# Minibinder design against a Bacillota DUF218 domain-containing protein

Target, a DUF218 domain-containing protein from Bacillota: MYTYKYPEAPDLTDIQIKEITDIVFCKEQDLSISDVLFIYGSTNPATYQKSLEVYNKGLCKDIVISGGSSKSKSKHKDWHYGNKPEARVIFEKLLSYGVTREKIFFEEKSSNSKENVMFAKEIYDFSNVKSLIFISKNYAAGRQYRTLKKYLPQNIKIISYSYNTYLDDGTTFDRYDWMEHPKSISLVLGEYLRIIFYGKKGDIEEIHGIVKGLENYVETILKGVF

Starting minibinder: GIDIDKLLKLVFELSDEAMPQLVILYNISAAFFEAVPSKKKNKEFAKKARKTLEKVDEQFEEELDDDDPEAFLVFMSVRGDLLSLLDSV

All structures and effects on binding described here are computed predictions, not measurements.

## 1. V to F at position 78

Binder V78, in helix 4, lies against target Y2 and Y4. Mutating it to F leaves predicted binding about level with the reference, the best design so far, which here is the starting design. The ring meets the same tyrosines, apparently with room to fit but little to gain. V78 stays.

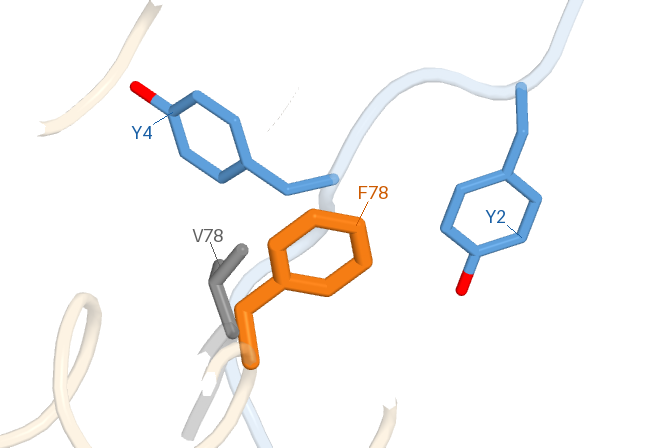
V to F at binder position 78 beside target Y2 and Y4, with the old side chain gray, the new one orange and target residues blue. Throughout, dashed lines are the polar contacts of just the one model drawn; only those that persist from model to model count as bonds in the text.

## 2. D to E at position 87

Further along helix 4, binder D87 forms a salt bridge with target K223. The candidate with E is predicted to bind about as well as the reference and is not adopted. The longer acid makes the same bridge, so either length seems to serve.

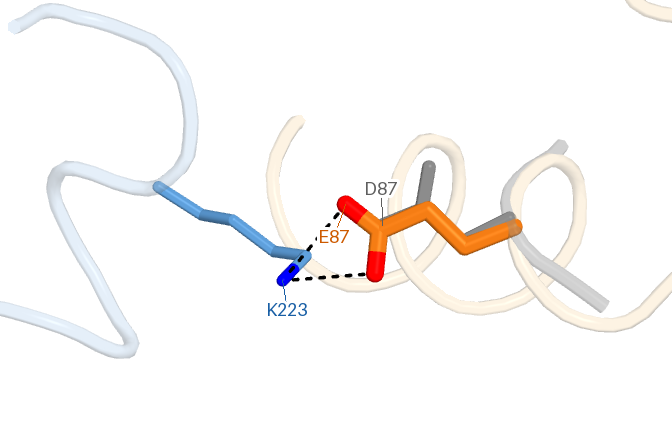
D to E at binder position 87, with target K223.

## 3. E to I at position 62

Binder E62, in helix 3, only grazes target K71. Replacing it with I makes no real difference to the prediction. The hydrophobic side chain is just as peripheral and probably finds little surface to bury. The reference keeps E62.

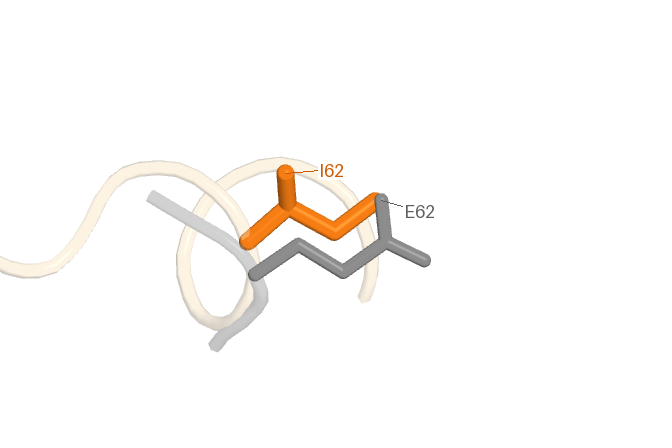
E to I at binder position 62, with no target residue near enough to draw.

## 4. E to G at position 70

Binder E70, in helix 4, hydrogen-bonds to target Y6, forms a salt bridge with K183 and rests against both and S186. With G here, the predicted stability of the complex is about unchanged, and E70 is retained.

Glycine merely brushes target Y6 and L187, and binder D66 loses hydrogen bonds. New packing by binder L64, D67 and P69 may compensate, or the glutamate may contribute less than its contacts suggest.

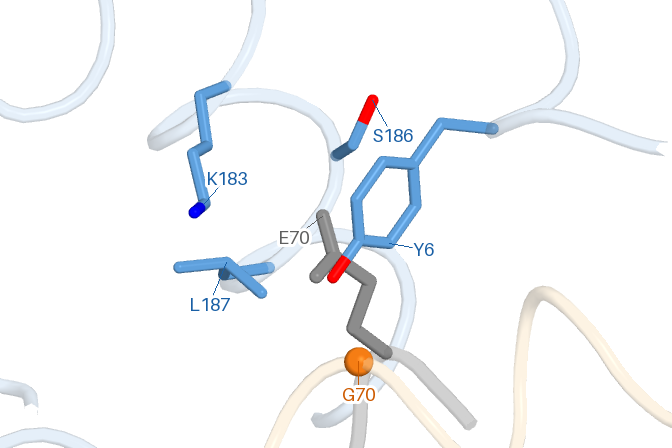
E to G at binder position 70, with target Y6, K183, S186 and L187.

## 5. S to I at position 77

Binder S77, in helix 4, sits against target P7. The mutation to I is predicted to impair binding and is dropped. Isoleucine reaches target Y6 as well as P7, but binder E70 loses its hold on Y6, and binder L73 leaves target S186. The branched side chain likely crowds its neighbors, disturbing more than it adds.

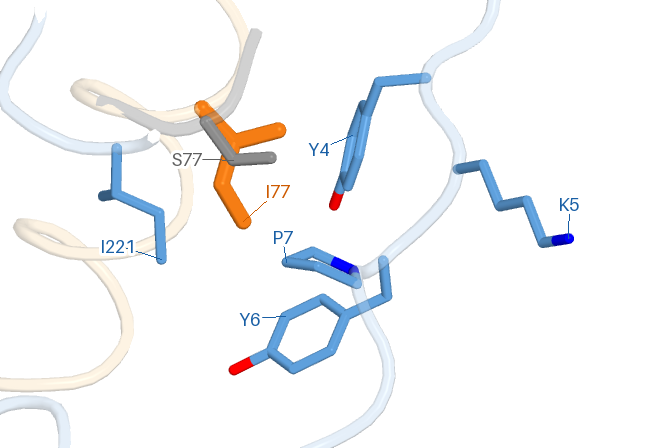
S to I at binder position 77, with target Y4, K5, Y6, P7 and I221.

## 6. E to K at position 70

This candidate reverses the charge of binder E70, which contacts target Y6, K183 and S186. It comes out behind in the prediction, so E70 stays. Of these partners, lysine keeps only Y6, without the hydrogen bond. Since glycine also gives up the salt bridge and is tolerated, the likelier problem is a positive charge placed near target K183.

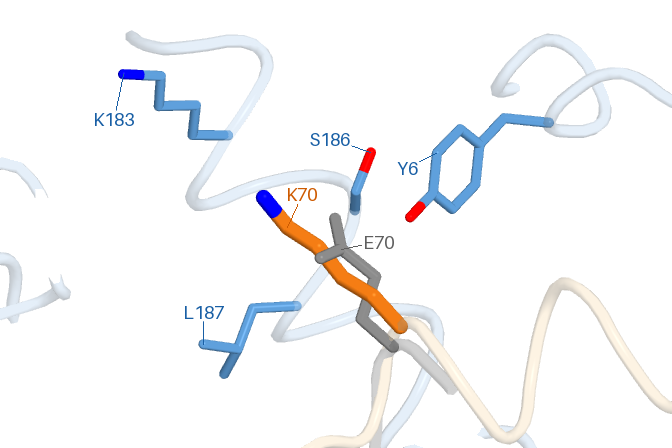
E to K at binder position 70, with target Y6, K183, S186 and L187.

## 7. K to Q at position 41

Binder K41, in helix 3, has no lasting contact with the target. Changing it to Q has little effect on predicted binding, and the reference stands. Glutamine is likewise out of contact. Elsewhere, the salt bridge from binder D66 to target R194 and the packing of binder M76 on target I221 disappear at no evident cost.

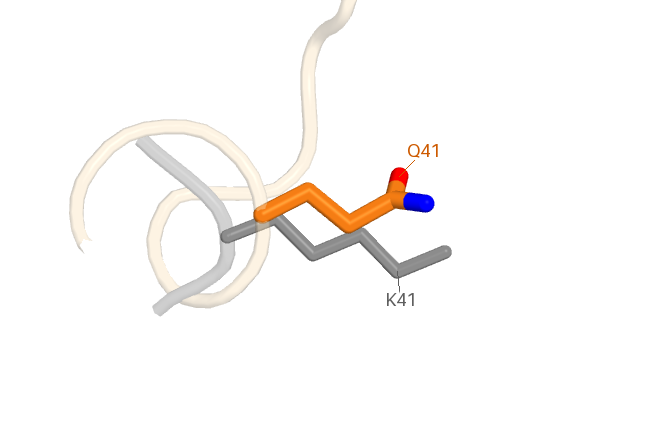
K to Q at binder position 41, with no target residue within drawing range.

## 8. E to Y at position 61

In helix 3, binder E61 forms a salt bridge with target K201. Tyrosine in its place is predicted to destabilize the complex and is not kept. The ring lies against target F197, and the bridge is gone. The contacts do not settle whether the lost charge or an awkward fit of the bulky ring is responsible.

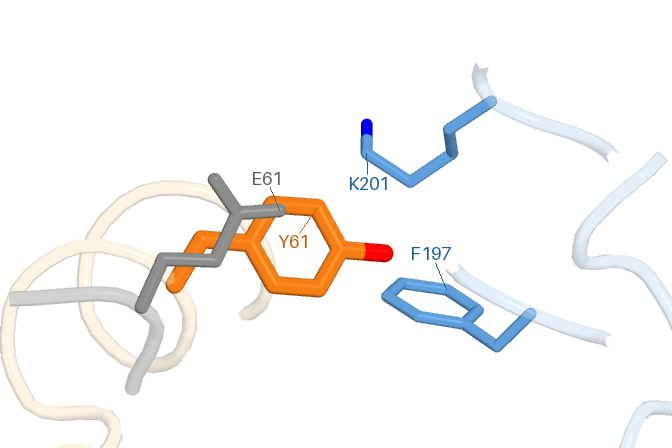
E to Y at binder position 61, with target F197 and K201.

## 9. E to D at position 62

This mutation shortens binder E62, which lies at the fringe of target K71. The prediction puts the candidate level with the reference, and E62 remains. Aspartate also makes only a glancing contact. Together with the isoleucine result, this suggests that the target is largely indifferent to this position.

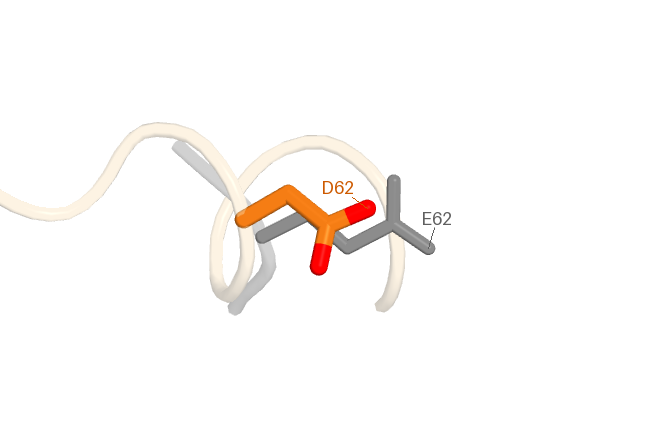
E to D at binder position 62, with no target residue close enough to show.

## 10. P to S at position 69

Binder P69, early in helix 4, nestles against target Y139, L187, G190 and E191. Serine here is predicted to improve binding, and this candidate becomes the reference.

S69 still packs against target G190 and E191 and adds a hydrogen bond to the backbone of L187. A small polar residue can satisfy a backbone group in a way proline cannot, which plausibly explains the gain. Binder E61 also trades its bridge to target K201 for a hydrogen bond to Y198.

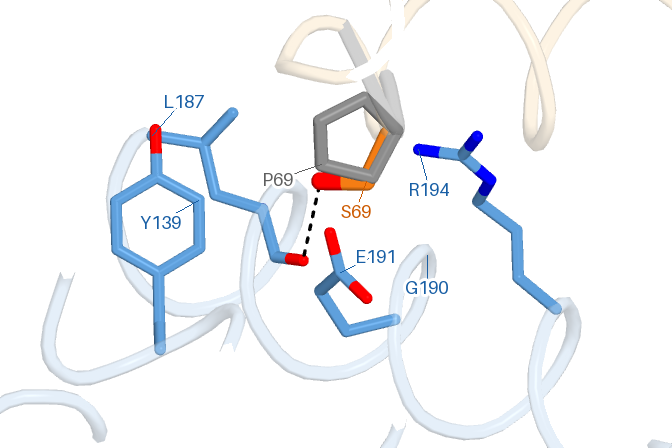
P to S at binder position 69, with target Y139, L187, G190, E191 and R194.

## 11. G to I at position 80

Binder G80, in helix 4, comes just within reach of target T220 and K223. With I at this position, the candidate falls far behind in the prediction, and the reference is unchanged.

Isoleucine presses against target T220 and I221, while contacts shift as far away as binder N27, which loses its packing on target Y2. The side chain is probably too large for the gap and disturbs how the helix sits.

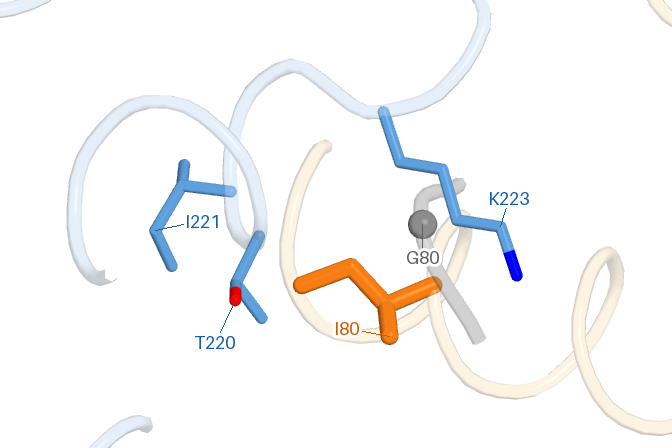
G to I at binder position 80, with target T220, I221 and K223.

## 12. G to A at position 80

Binder G80, with its faint contacts to target T220 and K223, now becomes A. The mutation is predicted to stabilize the complex and joins S69 in the new reference.

The methyl group packs against target I221. It likely fills a small space that isoleucine overfills, and alanine also favors a helix more than glycine does.

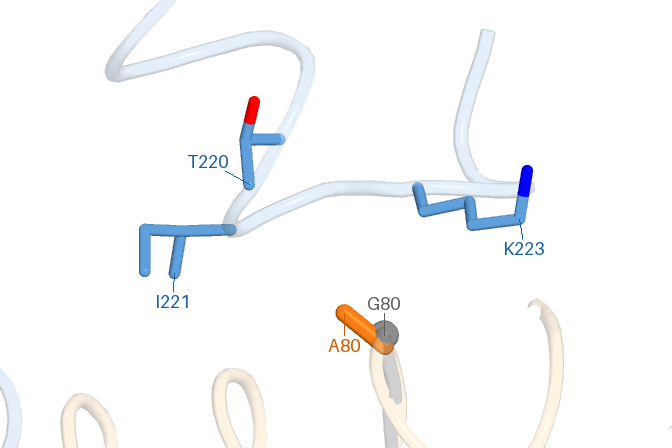
G to A at binder position 80, with target T220, I221 and K223.

## 13. Y to D at position 26

Binder Y26, in helix 2, rests on target Y2. Mutation to D is predicted to impair binding severely and is discarded. Aspartate touches target Y4 instead, and neighboring binder N27 loses its packing on target M1 and Y2 and its hydrogen bond to the Y2 backbone. The aromatic ring appears to hold the target's N-terminus in place, which a short, charged side chain does poorly.

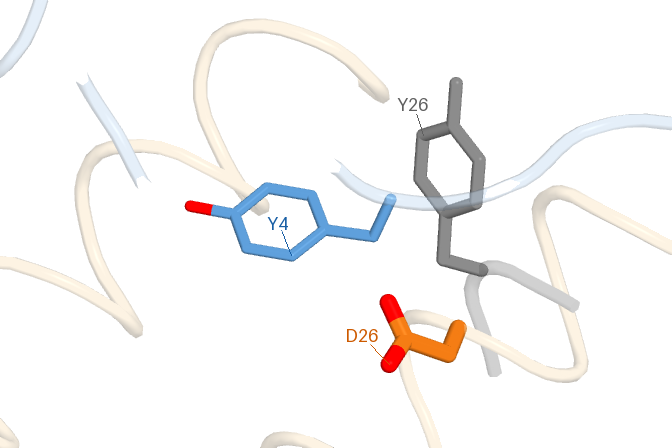
Y to D at binder position 26, with target Y4 and the old binder laid onto the new pose.

## 14. E to A at position 61

In the current reference, binder E61 packs against target Y198 and hydrogen-bonds to it. Trimming it to A leaves the predicted complex about as stable, and E61 is kept.

Alanine makes no persistent target contact, while binder D66 regains its salt bridge to target R194. The glutamate thus seems dispensable. This hints that tyrosine's earlier penalty comes from its bulk, although that candidate has a different reference.

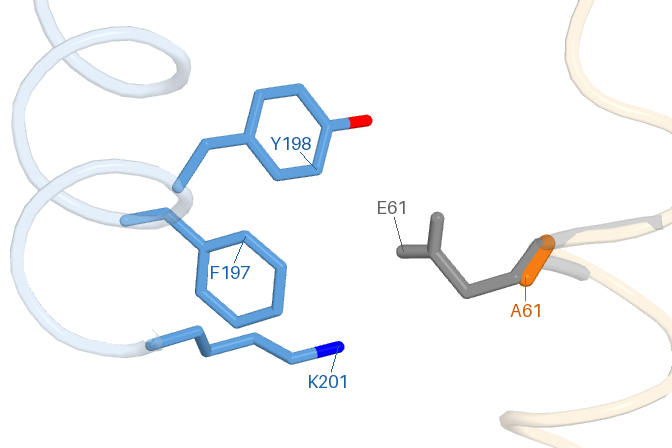
E to A at binder position 61, with target F197, Y198 and K201.

## 15. F to L at position 72

Binder F72, in helix 4, sits among target L193, R194, F197 and L222. The candidate with L comes out far behind in the prediction, so F72 stays.

Leucine keeps the other partners but no longer reaches target L222, and binder D67 loses its salt bridge to target K137. Hydrophobic character alone seems insufficient: this pocket probably needs the length and flat face of the ring.

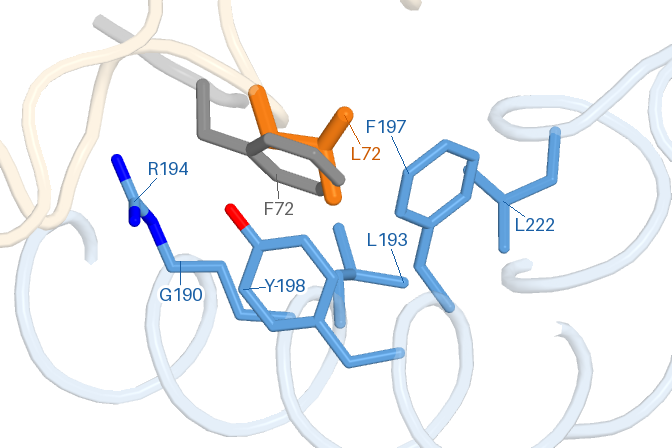
F to L at binder position 72, with target G190, L193, R194, F197, Y198 and L222.

## 16. M to P at position 76

Binder M76, a turn further along helix 4, packs against target F197 and L222. Proline here is predicted to destabilize the complex greatly and is rejected.

It retains target L222 but loses F197. Proline also lacks the backbone NH needed within a helix, so it may distort the main binding helix. This candidate cannot separate that effect from the lost packing.

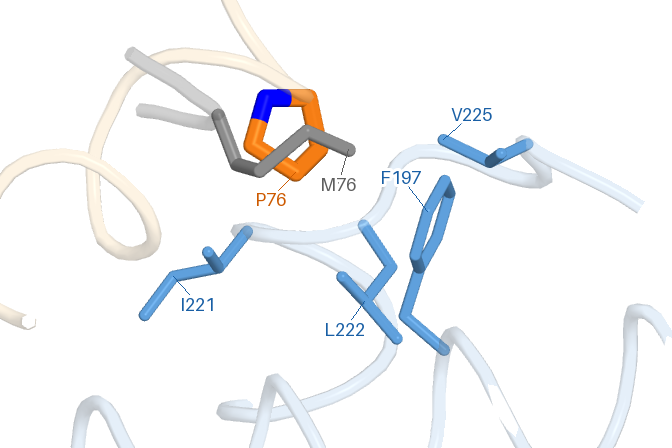
M to P at binder position 76, with target F197, I221, L222 and V225.

## 17. L to F at position 64

Binder L64, in the loop before helix 4, leans on target R194. Predicted binding with F is much the same, and the mutation is not carried forward. The ring also lies on R194, while binder E61 switches from target Y198 back to K201. The extra bulk seems to rearrange nearby contacts without a net benefit.

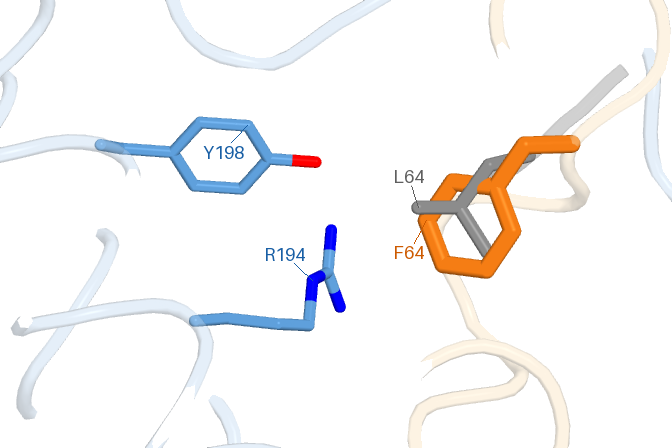
L to F at binder position 64, with target R194 and Y198.

## The final design and what the target favors

The best design overall carries P to S at position 69 and G to A at position 80. It comes out far ahead of the start in the prediction, and its interface is modelled with confidence.

Final sequence: GIDIDKLLKLVFELSDEAMPQLVILYNISAAFFEAVPSKKKNKEFAKKARKTLEKVDEQFEEELDDDDSEAFLVFMSVRADLLSLLDSV

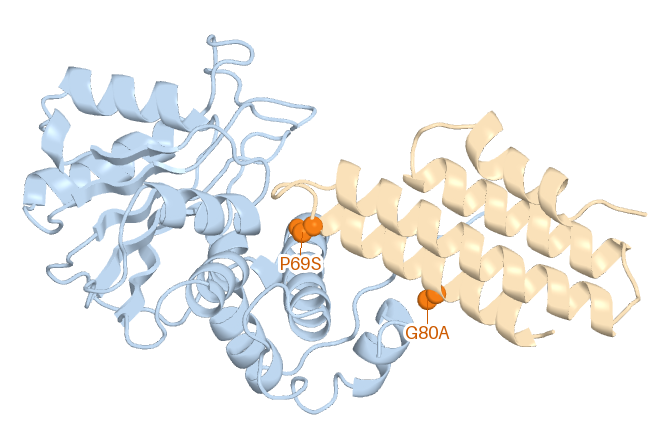
The final complex, with the target pale blue, the binder pale orange and side chains that differ from the start as orange spheres.

The predictions favor an unbroken binder helix 4 with closely fitted side chains. They prefer aromatic F72 in the pocket of target L193, R194, F197 and L222, with hydrophobic M76 alongside. Small residues suit the tight spots: S69 hydrogen-bonding to the backbone of target L187, S77 against P7 and A80 against I221. On binder helix 2, aromatic Y26 is favored against target Y2, where it appears to support the contacts of binder N27.

Binder D66 and D67 pair with target R143 and K137 in the final model, but neither is mutated, so their importance is untested. Binder positions 41, 62, 64, 78 and 87 tolerate the mutations tried, and positions 61 and 70 can lose their acidic side chains at little predicted cost.

The predictions disfavor bulky isoleucine at binder positions 77 and 80, tyrosine at 61, a positive charge at 70, proline at 76, and replacing the rings at 26 and 72 with aspartate and leucine, respectively.